# Substitutions in a minibinder against an NYN domain-containing protein

The target was an NYN domain-containing protein from unclassified Candidatus Latescibacteria, possibly one domain of it: MFEQIGREVHTLRVETKRLQEPEARVVKPYGEDARVGVFVDVQNVFYAARQFNARVDFEKLLEATVGKRRLIKAIAYVVQSPDVDQTSFVSMLQQKSYEVKRKDLRLRSDGSAKGDWDMGMAIDIIGLADKLDVVVIVSGDGDFVSLVQLVKTMGPKVEVFSFVHNTARDLVQAADSYYSIDEGLLLMMNNHANRRTEAETEEEKESETVRT

The starting minibinder had 93 residues: SELRRQFEEIKEAVNEQIAEIIEEEGLEDGPSTAKFDVMLGFEGDLLIDYYFEDEDGNEYETDGVYFDANDPDSKDEVIEEIVDTYREFVEEQ

Computed backbone of the complex, before any changes:
Amino acid sequence: MFEQIGREVHTLRVETKRLQEPEARVVKPYGEDARVGVFVDVQNVFYAARQFNARVDFEKLLEATVGKRRLIKAIAYVVQSPDVDQTSFVSMLQQKSYEVKRKDLRLRSDGSAKGDWDMGMAIDIIGLADKLDVVVIVSGDGDFVSLVQLVKTMGPKVEVFSFVHNTARDLVQAADSYYSIDEGLLLMMNNHANRRTEAETEEEKESETVRT
Amino acid sequence: SELRRQFEEIKEAVNEQIAEIIEEEGLEDGPSTAKFDVMLGFEGDLLIDYYFEDEDGNEYETDGVYFDANDPDSKDEVIEEIVDTYREFVEEQ
Repeated sequence: MFEQIGREVHTLRVETKRLQEPEARVVKPYGEDARVGVFVDVQNVFYAARQFNARVDFEKLLEATVGKRRLIKAIAYVVQSPDVDQTSFVSMLQQKSYEVKRKDLRLRSDGSAKGDWDMGMAIDIIGLADKLDVVVIVSGDGDFVSLVQLVKTMGPKVEVFSFVHNTARDLVQAADSYYSIDEGLLLMMNNHANRRTEAETEEEKESETVRT
Repeated sequence: SELRRQFEEIKEAVNEQIAEIIEEEGLEDGPSTAKFDVMLGFEGDLLIDYYFEDEDGNEYETDGVYFDANDPDSKDEVIEEIVDTYREFVEEQ
């Protein structure tokens, strides 16, 4: 604790010239001393990974988002239903150091479901911002742009992790840093349906070559 | 619910077909049961993580498949995918 305080004081003296600019940001120490909060919109990554026929490796995701820095809090936001037992999934996340927050899916009269965590995540992030040097948001949802802009005025740097194809452009622009979730953070699925499709495509290429 | 009902049918059908393969091929060792972990989606869908387990609790061939209760073909496609994965595994032994 005292060593951390001493470094922060020294860093602030070095960065005094930056405090003379418009008061958009406070310069904070980085590297292994940075305090990181990680906030994962599990449903957003569910649907983004589905397009790759993959699923997220949540252990590797936490390692990548924290790096060699100091993890303060990791929260995974999930939905639940009495119709589906997710106990094993929730236990796995907890074993990987995630706090898991659960919200019931609410079925609407048209058969659609509601379980949006956007407000709950925002409240948690804002409430923890004074304890963090870095806020990591794992979502591509453009609804987080205003939250990102607010949090940056409160002190933390904001990093966004998401899938390139499922990320709002203005969210990338608002973040201090953007990182793409790629195959290194995924568990790829080896489906027979995909293999049959690949084989049919190769046969079609061979047929086209012969017909010429 | 419809999601719960179809998922129970998937689990039952997969394990019935595995038992049939074991009998047909005369398999005496190796995995004999499929196990399932699920993640719930917003729209009547699941990510089904599955693996095959032997009598000693050893796990084999961990993989996943998406199931959509609103797609009338999805149940049968998921059953076929899991069973085909099992069959390929035992044929490669």

At the center of the site, binder Met39 lay against target Val42, Phe46 and Phe89, with target Tyr47, Arg50 and Arg55 meeting neighboring binder residues. The binder's N-terminus and first helix touched the target loop around Asp83, while its second helix faced target His192, Arg195 and Arg196.

All structures and binding effects described here were computed, not measured.

## 1. E81N and T85A

The substitutions E81N and T85A were together predicted to be beneficial and were carried forward. In the binder's second helix, Asn81 kept a hydrogen bond to the backbone of target His192, lost one to Ala193 and contacted Asn191. Binder Ala85 rested against target His192, which threonine had only grazed. The smaller side chains may have seated the helix better, though neither was tested alone.

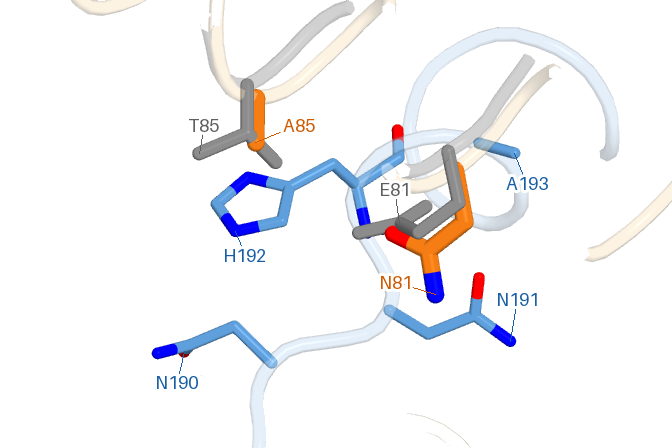
E81N and T85A near target Asn191, His192 and Ala193, with old side chains gray, new ones orange and target residues blue. These views use one predicted model apiece and draw its polar contacts as dashes; some don't hold up in repeat predictions, and the text doesn't count them.

## 2. M39P and Y66F

Combining M39P with Y66F gave a large predicted loss against the running best. Proline in the binder's first strand gave up methionine's hydrophobic packing, and the binder shifted. In its fourth strand, Phe66 retained contact with target Phe46, Arg50 and Met189 but lacked the hydroxyl that had bonded to the Ala54 backbone.

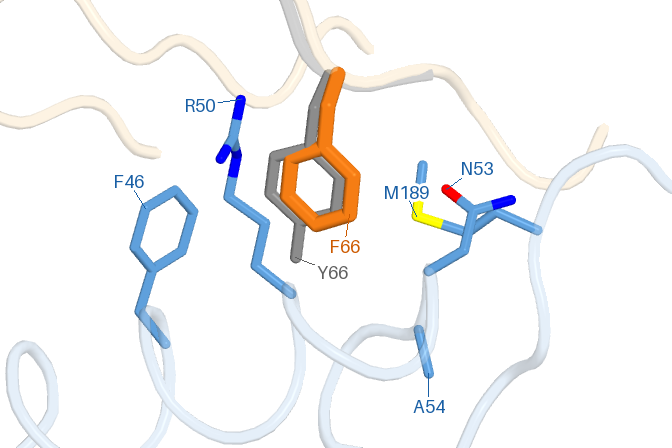
Y66F among target Phe46, Arg50, Ala54 and Met189, with the old binder laid onto the new pose.

## 3. R4L and E88R

R4L with E88R was predicted to be deleterious. Leu4, in the binder's first helix, still touched target Asp83. Arg88, in the second, lost glutamate's hydrogen bond to target His192 and salt bridge to Arg195, plausibly because a positive charge suited this basic patch poorly.

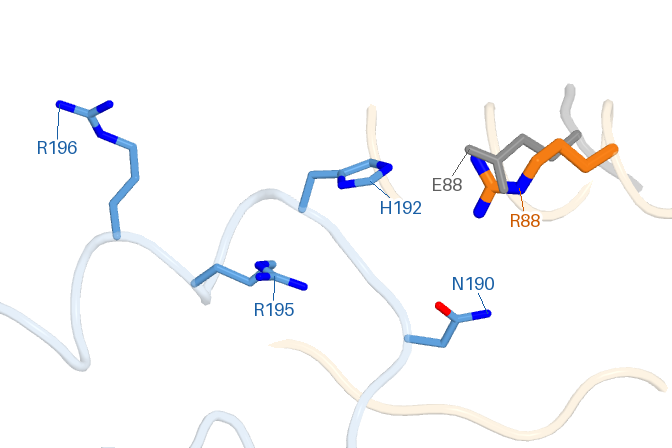
E88R beside target His192, Arg195 and Arg196.

## 4. M39P

Alone, M39P produced a large predicted loss, enough to account for step 2. Packing against target Val42, Phe46 and Phe89 gave way to glancing contacts, and in the shifted pose binder Leu40 lost its backbone hydrogen bond to target Gln43. Proline lacks both methionine's reach and the amide hydrogen used in strand pairing, and either could have mattered.

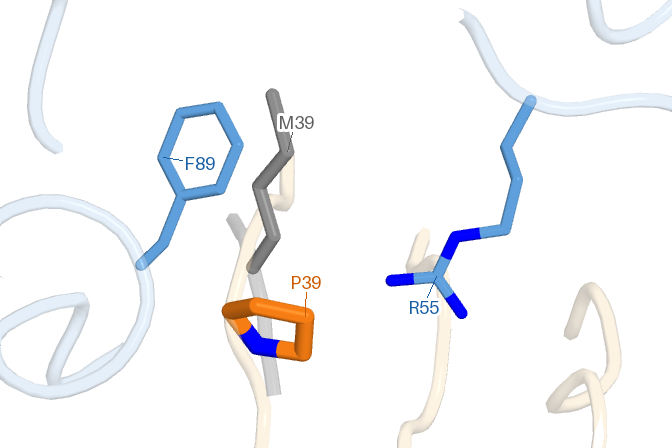
M39P near target Arg55 and Phe89, with the old binder laid onto the new pose.

## 5. S1D and E88K

A predicted loss followed S1D and E88K. At the binder's N-terminus, Asp1 bonded to target Asp83 through its backbone but brought like charges together. Binder Lys88, like arginine before it, lost target His192 and Arg195, again suggesting a charge mismatch, although neither reversal was isolated.

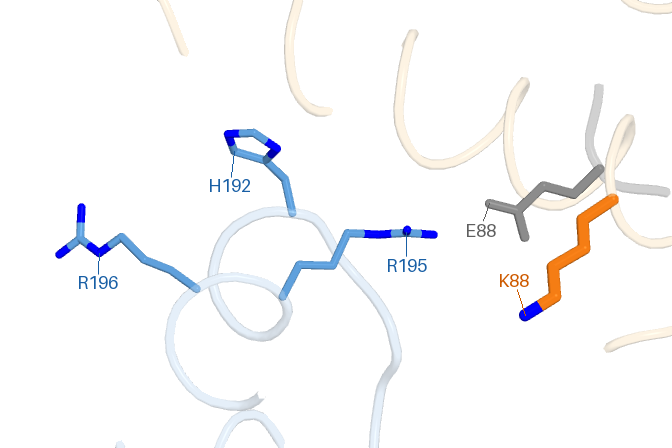
E88K beside target His192, Arg195 and Arg196.

## 6. D68E and E91L

D68E with E91L was predicted to be neutral and was not kept. In a binder loop, the longer Glu68 formed a salt bridge with target Arg50, while Leu91 in the second helix gave up one with target Arg196. The two changes may have offset each other.

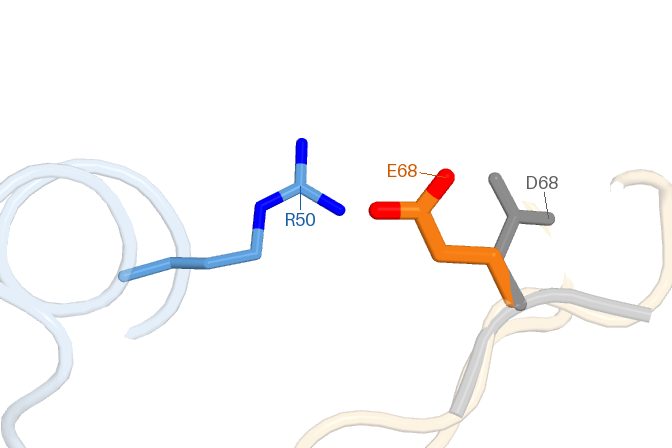
D68E beside target Arg50.

## 7. L3A and E77M

The pair L3A and E77M registered a predicted loss. Shortening Leu3 in the binder's first helix removed its packing against target Val84. Position 77, in the second helix, had no stable target contact before or after, so the lost hydrophobic contact was the likelier explanation.

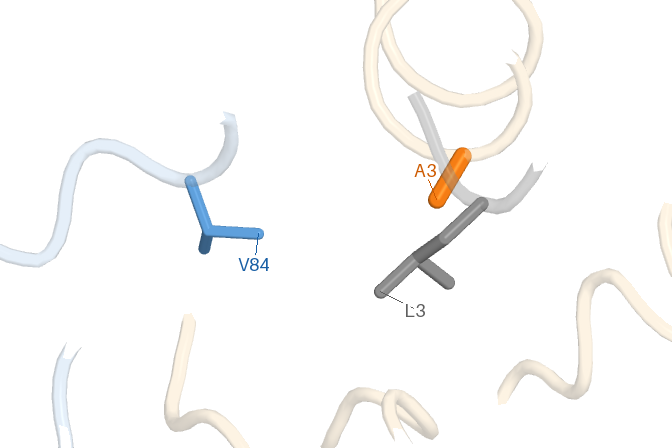
L3A beside target Val84.

## 8. M39S and L47D

M39S and L47D were predicted to be strongly deleterious. Binder Ser39 exchanged hydrophobic packing for a hydrogen bond to target Arg55. On the second strand, Asp47 still touched target Phe46 and Met189 and added a salt bridge to Arg50. The binder shifted, and the new polar contacts apparently did not repay the loss of nonpolar surface.

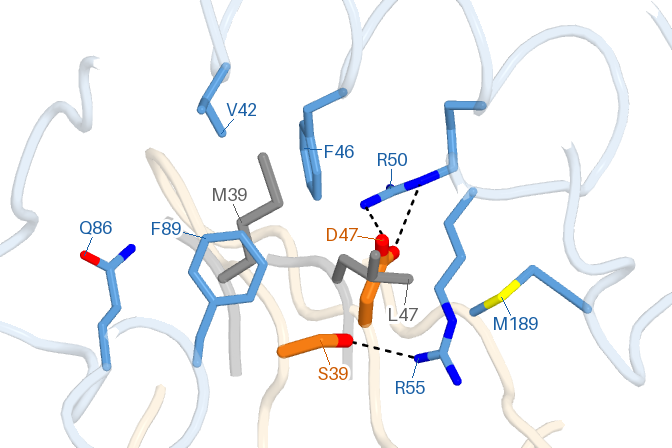
M39S and L47D among target Val42, Phe46, Arg50, Arg55 and Phe89.

## 9. E80A

E80A left predicted binding essentially unchanged and was not kept. Alanine in the binder's second helix dropped glutamate's contact with target Ala193, suggesting that this contact contributed little.

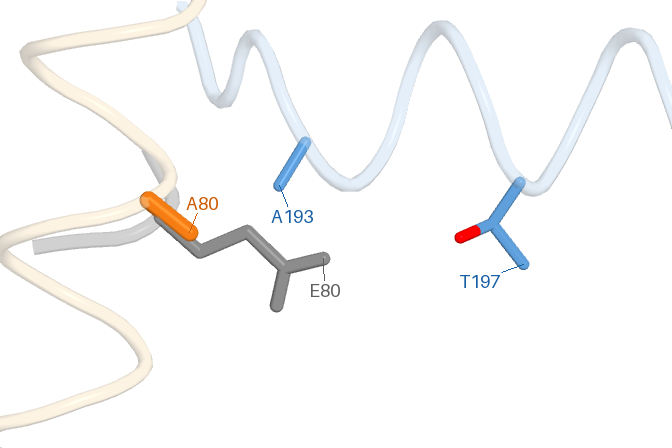
E80A near target Ala193 and Thr197.

## 10. E88D

E88D was predicted to be neutral, so the running best stood. The shorter acid kept the hydrogen bond to target His192 and paired with Arg196 instead of Arg195. Alongside steps 3 and 5, this suggested that charge mattered more than length here.

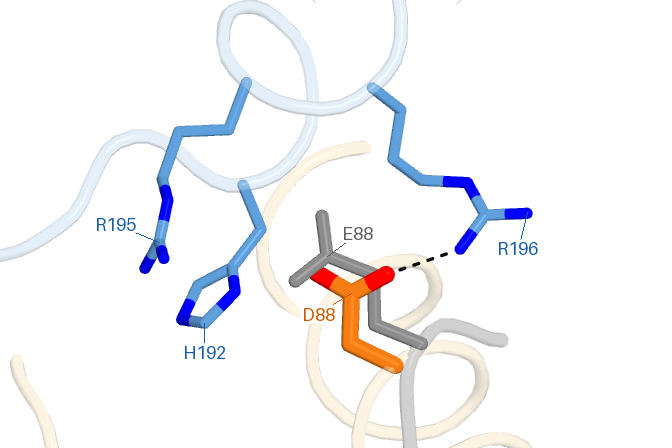
E88D beside target His192, Arg195 and Arg196.

## 11. Y66E and A85E

Y66E with A85E led to a large predicted loss. The substitutions removed the binder ring that had lain against target Phe46, Arg50 and Met189, and put a larger, charged residue where alanine had met target His192. The variant could not be placed reliably on the target, so no new contacts explained the result.

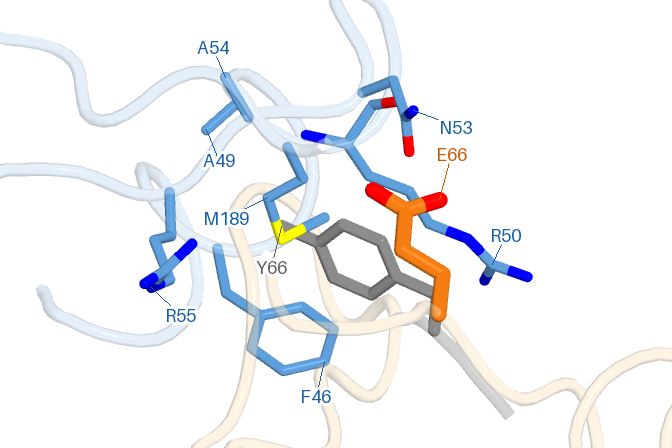
Y66E near target Phe46, Arg50 and Met189, with the variant laid onto the earlier design's pose.

## 12. G41F and F42Y

Together, G41F and F42Y were predicted to be deleterious. At the end of the binder's first strand, Phe41 reached target Phe46 and Arg50. In the adjoining loop, however, Tyr42 only brushed target Gln43, whereas phenylalanine had also engaged Tyr47, Val79 and Leu105. The added bulk may have displaced the loop.

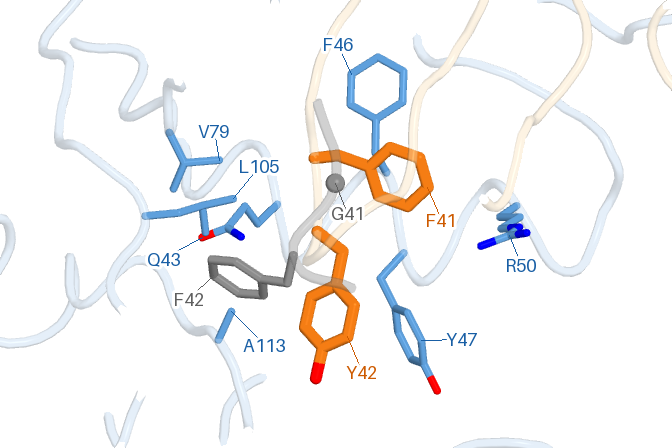
G41F and F42Y among target Gln43, Phe46, Tyr47 and Arg50.

## 13. E43W and D63Q

E43W and D63Q brought a predicted loss. Binder loop residue Trp43 lay against target Tyr47 and Ser112 but lost a backbone hydrogen bond to Tyr47. On the fourth strand, Gln63 touched target Asn190 without aspartate's hydrogen bonds to Asn190 and His192. The new packing seemingly did not make up for these bonds.

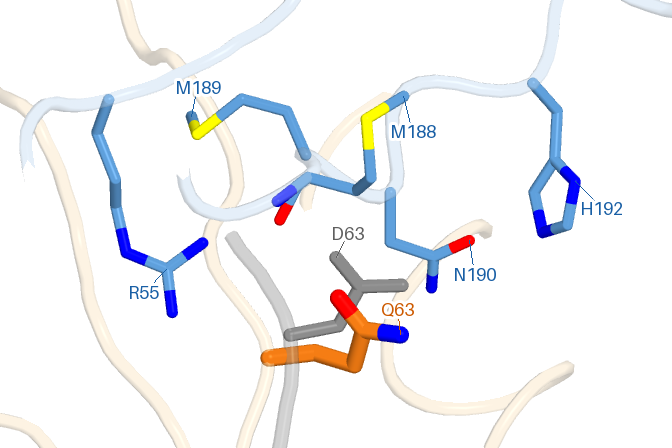
D63Q near target Arg55, Asn190 and His192.

## 14. E80Q

The prediction for E80Q was neutral, and it was not adopted. Glutamine preserved the contact with target Ala193. As with alanine, removing the charge from this helix position seemed to cost little.

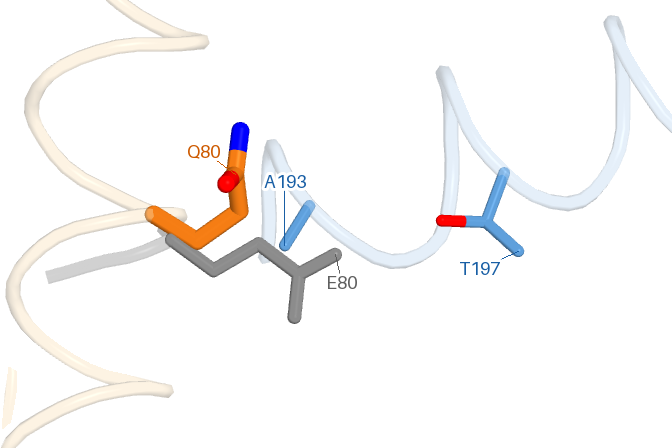
E80Q near target Ala193 and Thr197.

## 15. V38T and V65L

A large predicted loss accompanied V38T and V65L. In the binder's first strand, the more polar Thr38 lost valine's packing against target Val84, and its neighbors lost contacts with target Ser88 and Val42. Leu65, in the fourth strand, only skimmed target Met189, as valine had. The contacts pointed to position 38, although an effect of Leu65 on the fold remained possible.

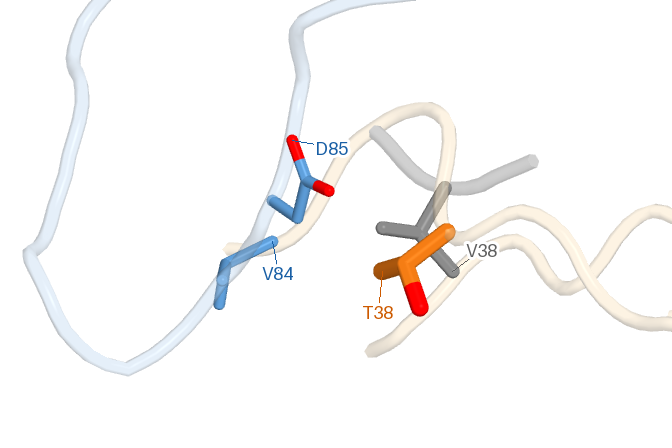
V38T beside target Val84 and Asp85.

## 16. Y66D

Y66D yielded a predicted gain and joined the running best. Binder Asp66 traded tyrosine's packing and its hydrogen bond to target Ala54 for a salt bridge with Arg50, and the pose shifted. Binder Met39 now lay against target Gln43, Phe46 and Tyr47, while binder Arg4 and Lys11 paired with target Asp85. Binder Leu3 lost its contact with target Val84.

The gain may have reflected this rearrangement as much as the new charge pair. The similar Y66E had been part of the loss in step 11, which could have arisen from A85E or from glutamate's extra length.

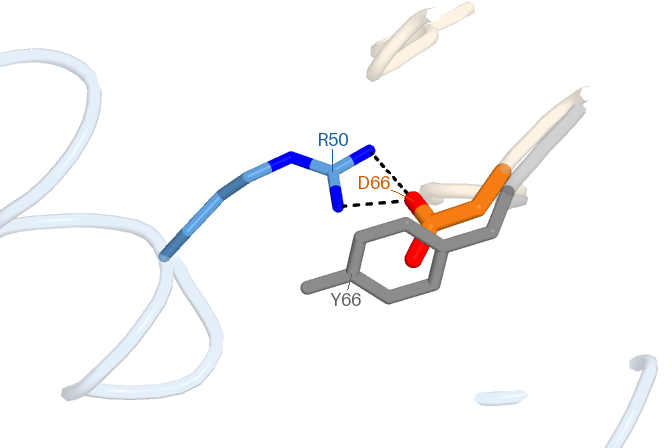
Y66D beside target Arg50, with the old binder laid onto the new pose.

## 17. R4L

On the new running best, R4L was predicted to be strongly deleterious. Leucine touched target Asp83, Val84 and Asp85 but lost the salt bridge to Asp85 and the hydrogen bonds to the Pro82 and Asp83 backbones. Arginine probably anchored the first helix to this acidic loop. Because the pose had changed, this result did not settle the cause in step 3.

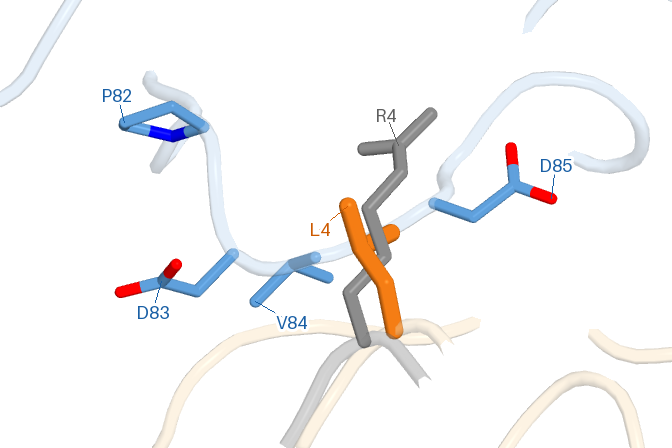
R4L beside target Pro82, Asp83, Val84 and Asp85.

## 18. E8I and D37Y

E8I with D37Y gave a large predicted loss. Ile8, in the binder's first helix, removed a like charge near target Asp85 but made no stable contact. On the first strand, Tyr37 met target Phe46, Gln86 and Phe89 while forfeiting aspartate's salt bridge to Arg55. Binder Arg4 also lost loop contacts, and these losses may have outweighed any relief from repulsion.

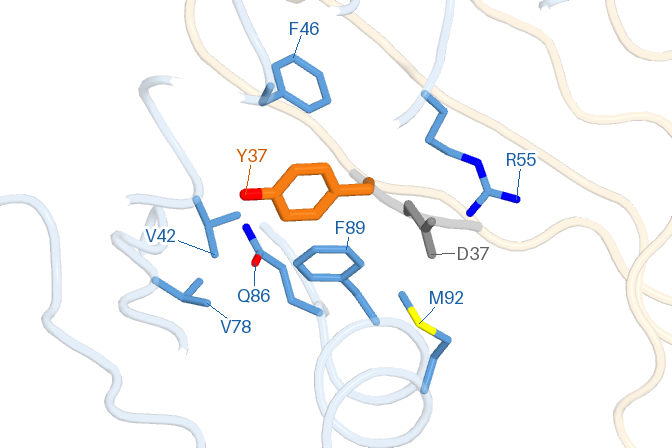
D37Y among target Phe46, Arg55, Gln86 and Phe89.

## The final design and what the predictions favor

The overall best design carried Y66D, E81N and T85A, a large predicted gain over the start: SELRRQFEEIKEAVNEQIAEIIEEEGLEDGPSTAKFDVMLGFEGDLLIDYYFEDEDGNEYETDGVDFDANDPDSKDEVIENIVDAYREFVEEQ

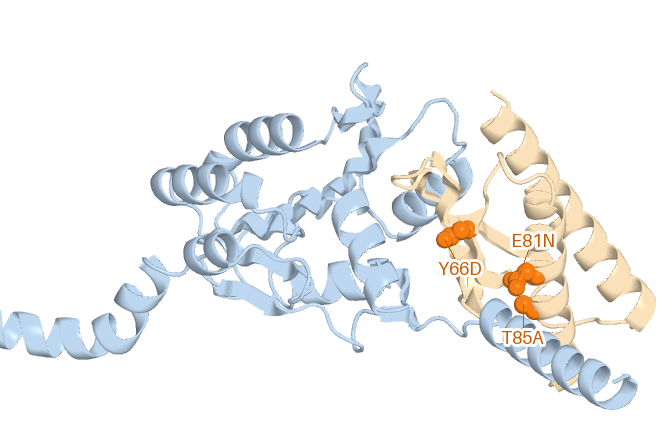
The final complex, with the target pale blue, the binder pale orange and the side chains changed from the start as orange spheres.

The predictions favored a hydrophobic center, with binder Met39 and Leu47 against target Phe46 and Tyr47, and binder Val38 against target Val84. Around it they favored complementary charges: arginine at binder position 4 for target Asp85, aspartates at 37 and 66 for target Arg55 and Arg50, and an acid at 88 for the patch around target Arg195. The compact binder pair Asn81 and Ala85 suited the surface near target His192, while position 80 was tolerant in the earlier pose.

The clearest things to avoid were proline at binder position 39 and leucine at 4. Paired substitutions also argued, less directly, against polar residues at 38 and 39, extra bulk at 41 and 42, losing the hydrogen bonds of Asp63, and positive charge at 88.